# Substitutions in a minibinder against a Nitrospirales response regulator

Target, a two-component system response regulator from Nitrospirales: MNSNAENASESPSSGDSSDLPPPRILVVEDDAAAANVLSITLPKLGYVVAGTVSTGEAAIEHMKRERPDLAMMDIRLEGRMDGIKTAQIAQDQFDVPVVYMTAYTGTLAFQCVLGTDPRTQLSKPFTKRDIKAAIDLALSQAKLNNSNPPLAL

Starting design, a 66-residue minibinder: SNVDLSGYSAAELMEMKAEMEEIYKSMYSYIKSNPQLSSEERSRRLRRLFYGYMEMEEAIRRALAQ

Computed backbone of the complex, before any changes:
Amino acid sequence: MNSNAENASESPSSGDSSDLPPPRILVVEDDAAAANVLSITLPKLGYVVAGTVSTGEAAIEHMKRERPDLAMMDIRLEGRMDGIKTAQIAQDQFDVPVVYMTAYTGTLAFQCVLGTDPRTQLSKPFTKRDIKAAIDLALSQAKLNNSNPPLAL
Amino acid sequence: SNVDLSGYSAAELMEMKAEMEEIYKSMYSYIKSNPQLSSEERSRRLRRLFYGYMEMEEAIRRALAQ
Repeated sequence: MNSNAENASESPSSGDSSDLPPPRILVVEDDAAAANVLSITLPKLGYVVAGTVSTGEAAIEHMKRERPDLAMMDIRLEGRMDGIKTAQIAQDQFDVPVVYMTAYTGTLAFQCVLGTDPRTQLSKPFTKRDIKAAIDLALSQAKLNNSNPPLAL
Repeated sequence: SNVDLSGYSAAELMEMKAEMEEIYKSMYSYIKSNPQLSSEERSRRLRRLFYGYMEMEEAIRRALAQ
């Protein structure tokens, strides 16, 4: 129980957020230990784990059956479909926002090529606070984009 | 637009270059093959990708020359 994170000040009491279902997060990660840690951590942060899958193909099949609110996506997945292509499909075909998880050396420098807000990228190793901040921002940006479609990237 | 790569070693910069090329190829392949994109949207995404790639490639090259 995080004393600083427990305060009702994080949840707008006037907004009555307790009536909204928690966001459902799909974890796309081929490292089983990392996926397990996320599966334990995400519920403690107020999210529901929609599933954990280890390949891009499995992620797409999951989204066809049940659209999650967000996908946490390891940028480097083993196999034929990498995490970047998987994320592009998730965004374009399913309207699922993505938080990249990466061990790449220059995460912030890749903003120009990835075209995403670096604050929604998680550089390994990352903390629970980092996870919550990235997911909440990505969900907020997705909601804003649906109301005000992006003019250009 | 001004990418600062000071503080990275030459080995790290070379790794970043390889990582960036990997990302570029994947995104390029997706954009070219996505049937849902209009011609205008495809062109816009390809230009954005190429500009971002060139900006990063230049920044890495300048840092390696230090």

The target presents a hydrophobic patch formed by helical residues I84, F110, V113 and L114, bordered by R76 and D82 in loops and by Q88 and D92 in a helix. The starting binder lays helix 1 across this patch, while helix 2 contributes R45, paired with target D92, and M56, against target A109 and V113. All structures and binding effects described here are computed rather than measured.

Each candidate is built on the running best and compared with it. Substitutions always refer to the binder.

## E22→Y

In helix 1, E22 forms a salt bridge with target R76 and a hydrogen bond with Y104. Introduced into the starting design, E22→Y produces a predicted gain in binding and is carried forward.

The tyrosine lies against target I75, R76 and D82, while binder E19 takes over the salt bridge. The ring probably buries more surface without leaving the arginine unpaired.

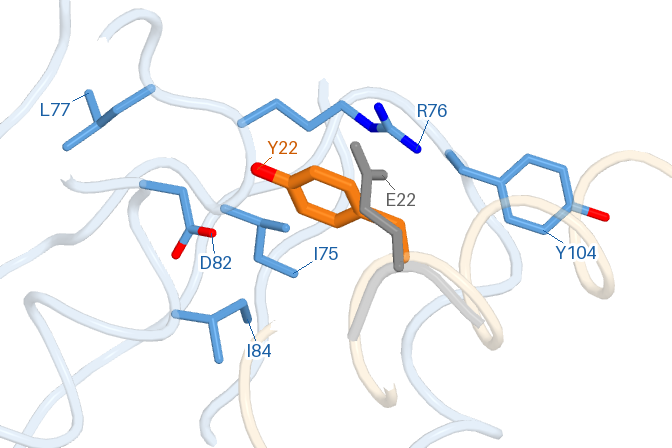
E22→Y with target I75, R76, D82 and Y104, showing the old side chain in gray, the new one in orange and target residues in blue. Each close-up shows one of several predicted models, with close polar atoms joined by dashes; some don't hold up in repeat predictions, and the text doesn't count them.

## E19→D/I23→A

In helix 1, E19 pairs with target R76, hydrogen-bonds to T102 and touches F110, while I23 rests on I84, F110, V113 and L114. With E19→D/I23→A, predicted binding improves, and both substitutions join the running best.

D19 keeps the salt bridge and meets target G106 and F110. A23 gives up I84 but retains the rest of the patch. Shorter side chains may let the helix sit closer, though neither substitution can be credited separately.

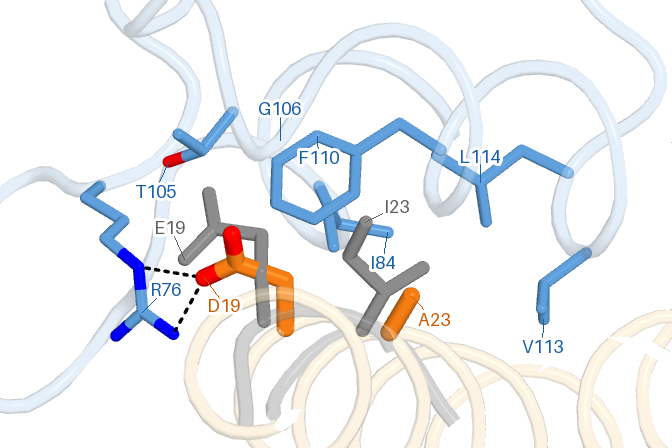
E19→D/I23→A with target R76, G106, F110, V113 and L114.

## L37→I/G52→N

Loop residue L37 has no persistent target contact, and G52 in helix 2 only grazes target C112 and V113. Carrying L37→I/G52→N, the binder is predicted to bind about as before, so the running best stands.

I37 stays clear of the target. N52 hydrogen-bonds to the backbone of target V113, but binder M20 leaves V113 and Y22 loses a hydrogen bond to the backbone of target I75. These changes may cancel.

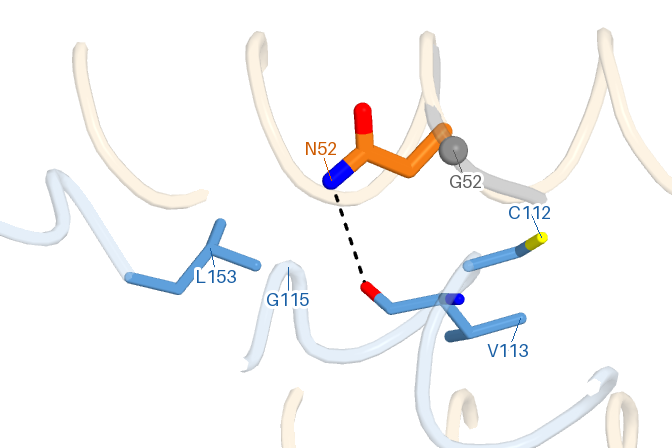
G52→N with target C112, V113 and G115.

## G52→N

This candidate changes only the glycine beside target C112 and V113. If G52→N is made alone, predicted binding is comparable, and the substitution is not kept.

The same hydrogen bond appears and the same contacts disappear, suggesting that L37→I contributed little. An added hydrogen bond need not bring a net benefit.

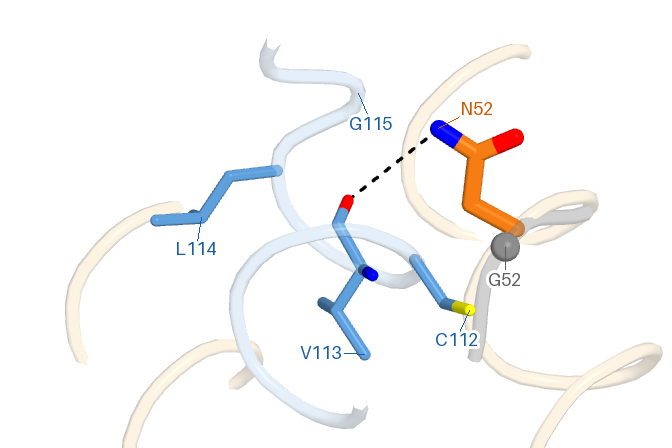
G52→N with target C112, V113, L114 and G115.

## L5→I/M16→R/Y22→I/R44→S

Loop residue L5 brushes target L108, and M16 in helix 1 brushes T105 and A109. Y22 hydrogen-bonds to the I75 backbone and contacts R76, D82, I84 and F110, while R44 in helix 2 has no lasting partner. The modelled grip of this variant loosens sharply, and it is discarded.

The binder can no longer be placed reliably. Losing the broad ring at position 22 is a plausible cause, but it cannot be separated from the other substitutions.

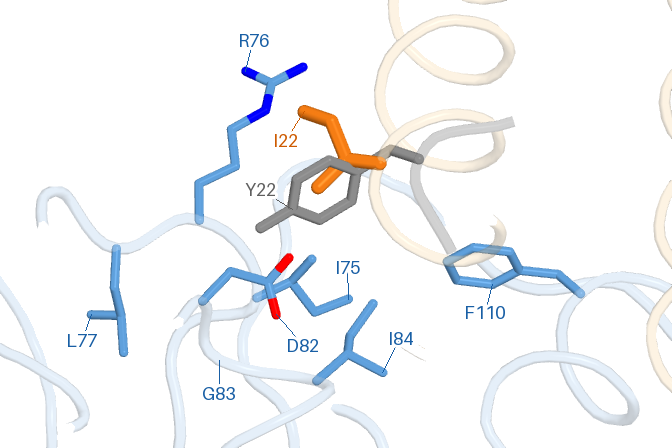
Y22→I with target I75, R76, D82, I84 and F110.

## R44→M

Here R44, which makes no regular contact with the target, is replaced alone. Compared with the running best, R44→M is judged about equivalent in predicted binding and is not adopted.

Methionine finds no partner either, consistent with a position outside the interface.

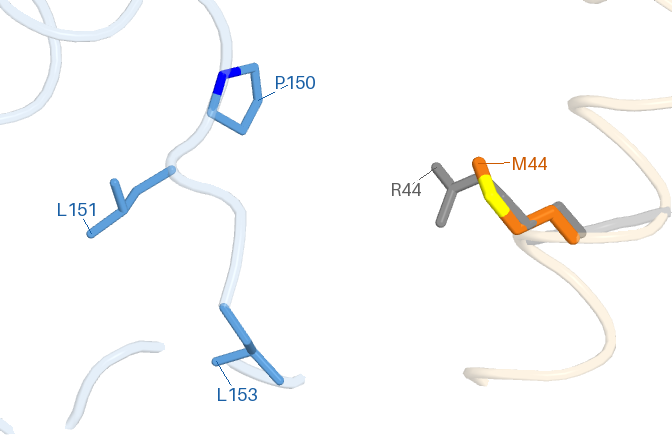
R44→M with target P150, L151 and L153.

## Y8→M/M16→E/S26→Y/Y30→R

Loop residue Y8 rests on target L108, and M16 lightly contacts T105 and A109. In helix 1, S26 hydrogen-bonds to target D82 and touches I84, while Y30 lies against Q88 and I89 and hydrogen-bonds to D92 and the Q88 backbone. Introduced into the running best, these substitutions produce a large predicted loss in binding and are dropped.

No dependable binding arrangement emerges. Tyrosine may be too bulky for position 26, and arginine may replace the Y30 ring poorly, but neither effect is isolated.

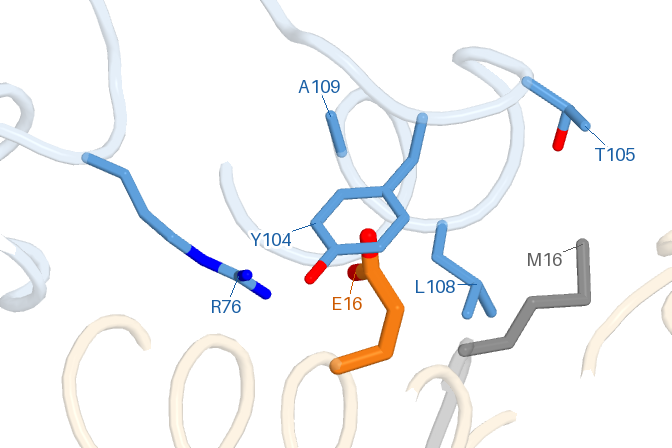
M16→E with target T105, L108 and A109.

## R48→K

R48, in helix 2, hydrogen-bonds to the backbone of target C112. With R48→K, predicted binding is essentially unaffected, and arginine is retained.

Lysine keeps the positive charge but only skims target G115, so the hydrogen bond appears dispensable.

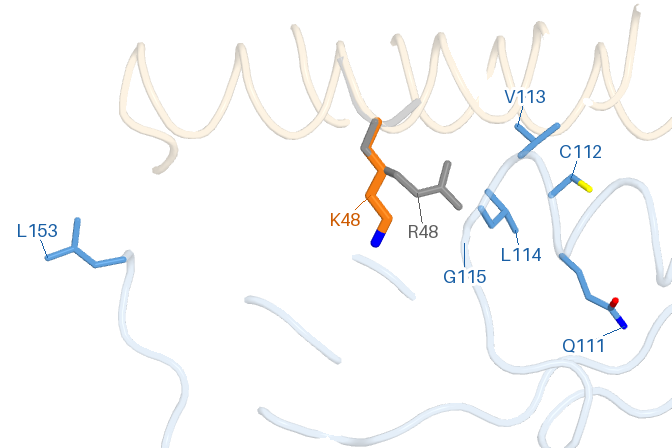
R48→K with target C112, V113 and G115.

## A18→G/A23→R

In helix 1, A18 makes marginal contact with target R76, and A23 sits against F110, V113 and L114. Carrying A18→G/A23→R, the binder is expected to bind far less readily, and the candidate is set aside.

Its position on the target becomes uncertain. Arginine would force a long, charged side chain into the hydrophobic patch, and glycine tends to destabilize helices. Either could contribute.

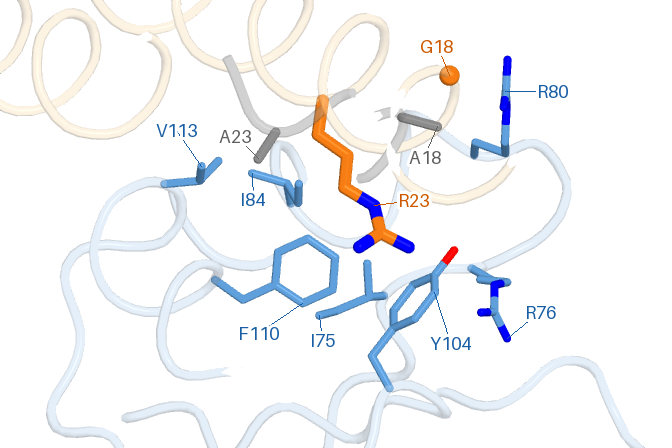
A18→G/A23→R with target R76, I84, F110 and V113.

## R48→E

This substitution reverses the charge of R48, the residue bonded to the target C112 backbone. If R48→E is made, predicted binding is poorer, so the running best is unchanged.

E48 makes no sustained contact, and binder M20 leaves target V113. Because lysine lost the same hydrogen bond without penalty, charge is the likelier explanation, although the contacts reveal no specific repulsion.

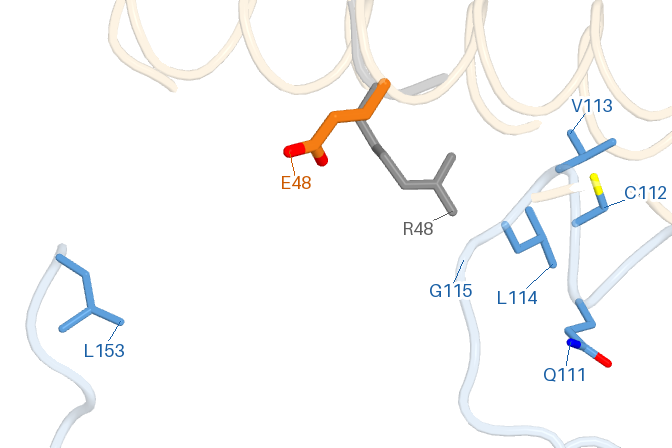
R48→E with target C112, V113 and G115.

## M20→L/Y22→F

M20 in helix 1 contacts target V113, and Y22 lies against R76, D82, I84 and F110 while bonding to the I75 backbone. The modelled grip of the M20→L/Y22→F variant neither tightens nor loosens appreciably, and it is not taken forward.

L20 meets target A109 instead. F22 loses the hydrogen bond and the F110 contact but stays against R76, D82 and I84. The ring therefore seems to matter more than its hydroxyl.

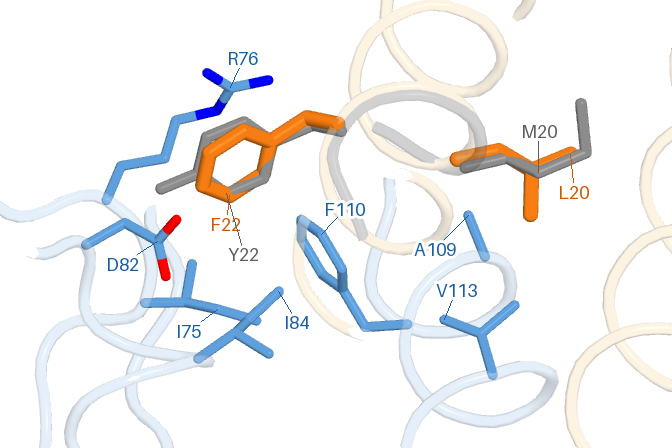
M20→L/Y22→F with target R76, D82, I84, A109 and V113.

## Y24→V/S29→E

In helix 1, Y24 just reaches target V113, and S29 hydrogen-bonds to K85. Against the running best, Y24→V/S29→E is judged worse in predicted binding and is rejected.

V24 contacts target V113 and E29 forms a salt bridge with K85, while binder Y22 loses its bond to I75 and A23 leaves L114. Similar losses were tolerated in the previous candidate, so the contacts do not readily explain the decline.

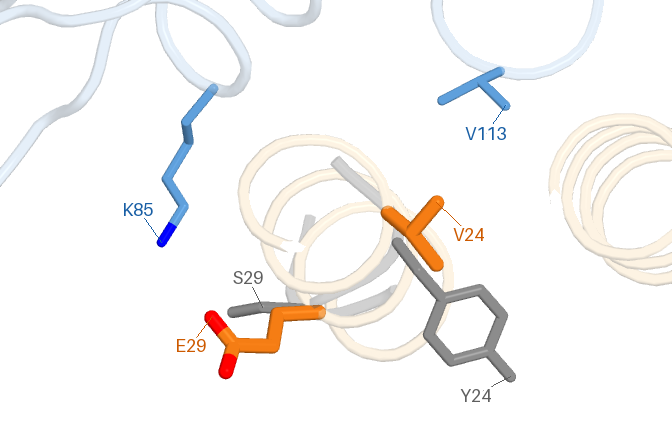
Y24→V/S29→E with target K85 and V113.

## G52→W

G52 has no side chain and lies at the edge of contact with target C112 and V113. Introduced into the running best, G52→W produces a large predicted loss in binding and is discarded.

No reliable complex is obtained. Since asparagine was accommodated, the much larger indole probably exceeds the space between helix 2 and the target.

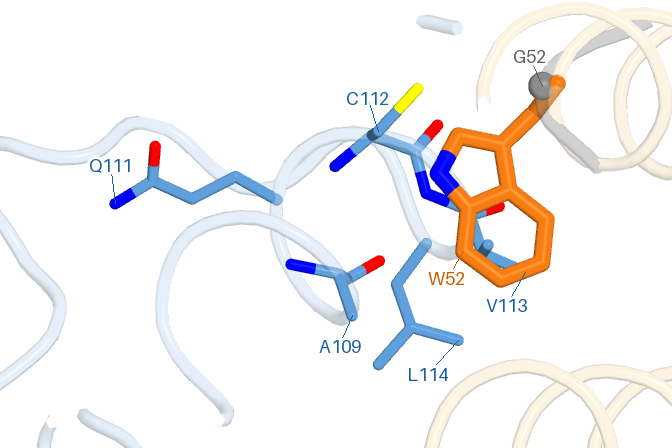
G52→W, overlaid on the earlier design's pose, with target A109, C112 and V113.

## D19→T

D19 forms a salt bridge with target R76 and contacts G106 and F110. With D19→T, predicted binding suffers, and aspartate stays.

Of those partners, threonine keeps only F110, and binder Y22, A23 and S29 also lose contacts. Both glutamate and aspartate can pair with target R76 from here, so the missing negative charge is the likely cause.

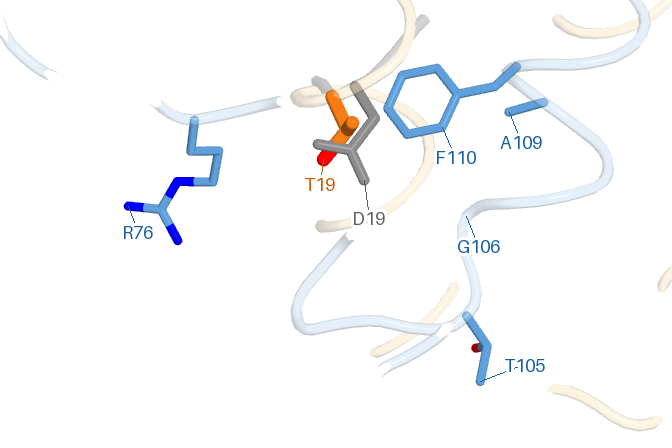
D19→T with target R76, G106 and F110.

## M20→A/M27→Y/S29→D/G52→N

M20 contacts target V113, M27 in helix 1 lies against Q88 and L114, S29 hydrogen-bonds to K85, and G52 grazes C112 and V113. With all four substitutions, the binder is predicted to bind more readily and becomes the running best.

Y27 keeps the methionine's partners, and N52 bonds to the target V113 backbone. A20 has only faint contact with target A109 and V113, as does D29 with K85. Binder Y22 switches its hydrogen bond from target I75 to D82, and M56 gains contact with V113. G52→N was neutral alone, so the benefit presumably comes from the other substitutions or from the combination.

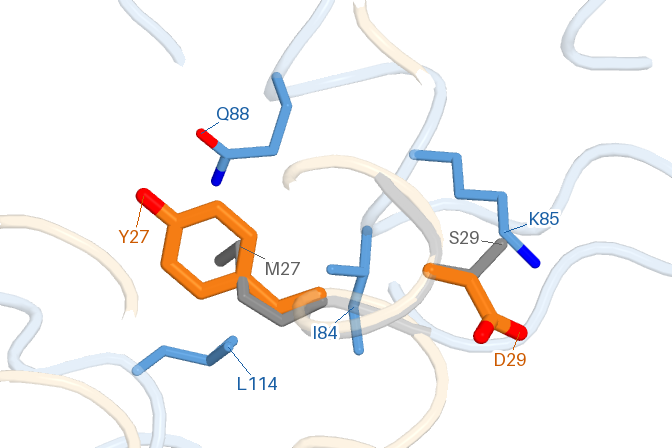
M27→Y/S29→D with target I84, K85, Q88 and L114.

## N52→M

N52 rests against target V113 and hydrogen-bonds to its backbone. If N52→M is made, binding is predicted to be poorer, and asparagine is retained.

Methionine contacts target C112 and V113 but cannot donate that hydrogen bond. Binder M16 also leaves target L108, and Y22 loses its bond to D82. As with tryptophan, extra bulk may displace the binder, whereas glycine and asparagine fit.

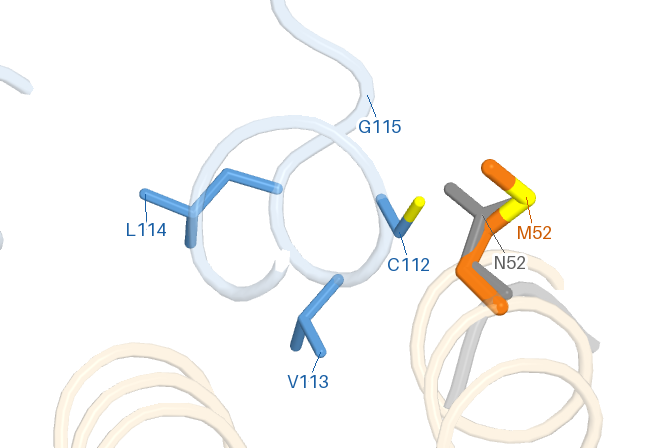
N52→M with target C112, V113 and L114.

## V3→E/A23→D/Y27→R/R44→L

Loop residue V3 contacts target L108, A23 sits on F110, V113 and L114, Y27 meets Q88 and L114, and R44 has no consistent partner. The modelled grip of this variant loosens greatly, and it is not kept.

The binder has no well-defined placement. Three substitutions put charges against hydrophobic target residues, which probably carries a desolvation cost, although their individual effects are unknown.

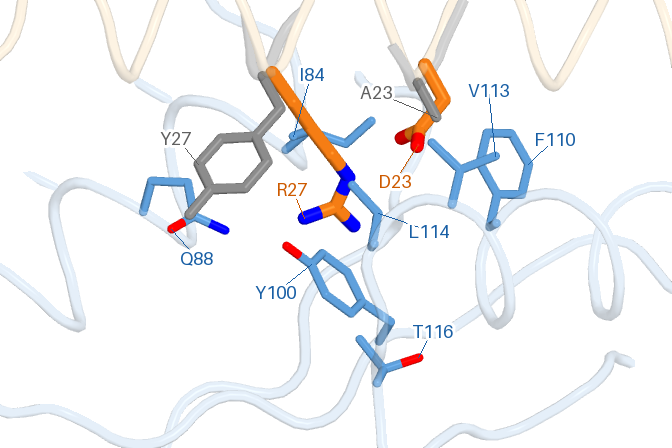
A23→D/Y27→R, overlaid on the earlier design's pose, with target Q88, F110, V113 and L114.

## The overall best design

The overall best carries E19→D/M20→A/E22→Y/I23→A/M27→Y/S29→D/G52→N. It is predicted to bind far better than the starting design, with a confidently modelled interface.

Final sequence: SNVDLSGYSAAELMEMKADAEYAYKSYYDYIKSNPQLSSEERSRRLRRLFYNYMEMEEAIRRALAQ

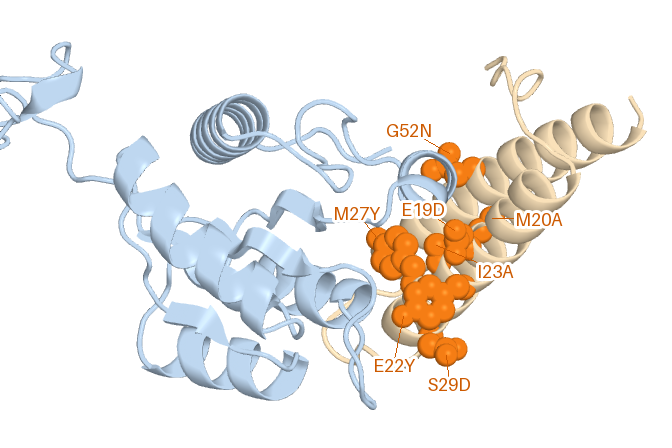
The whole final complex, with the target in pale blue, the binder in pale orange and side chains that differ from the start as orange spheres.

## What the target wants from a binder

The predictions favor an interface carried mainly by helix 1. Binder position 19 calls for an acidic side chain to pair with target R76, and position 22 for an aromatic ring against R76, D82 and I84. Alanine suits position 23, over target F110, V113 and L114, and tyrosine suits position 27, beside Q88 and L114, although both arrived with other substitutions. Binder S26 and Y30 provide hydrogen bonds to target D82 and D92 respectively, but were never varied alone.

On helix 2, the predictions favor glycine or asparagine at position 52 and a positive charge at position 48. Binder R45 pairs with target D92, and M56 covers L108, A109, C112 and V113, though neither was varied. Positions 37 and 44 appear tolerant.

The predictions argue against bulk at position 52, glutamate at 48 and removal of the charge at 19. Charged side chains facing the hydrophobic patch, particularly at position 23, also appear unfavorable, though that evidence comes only from combined substitutions.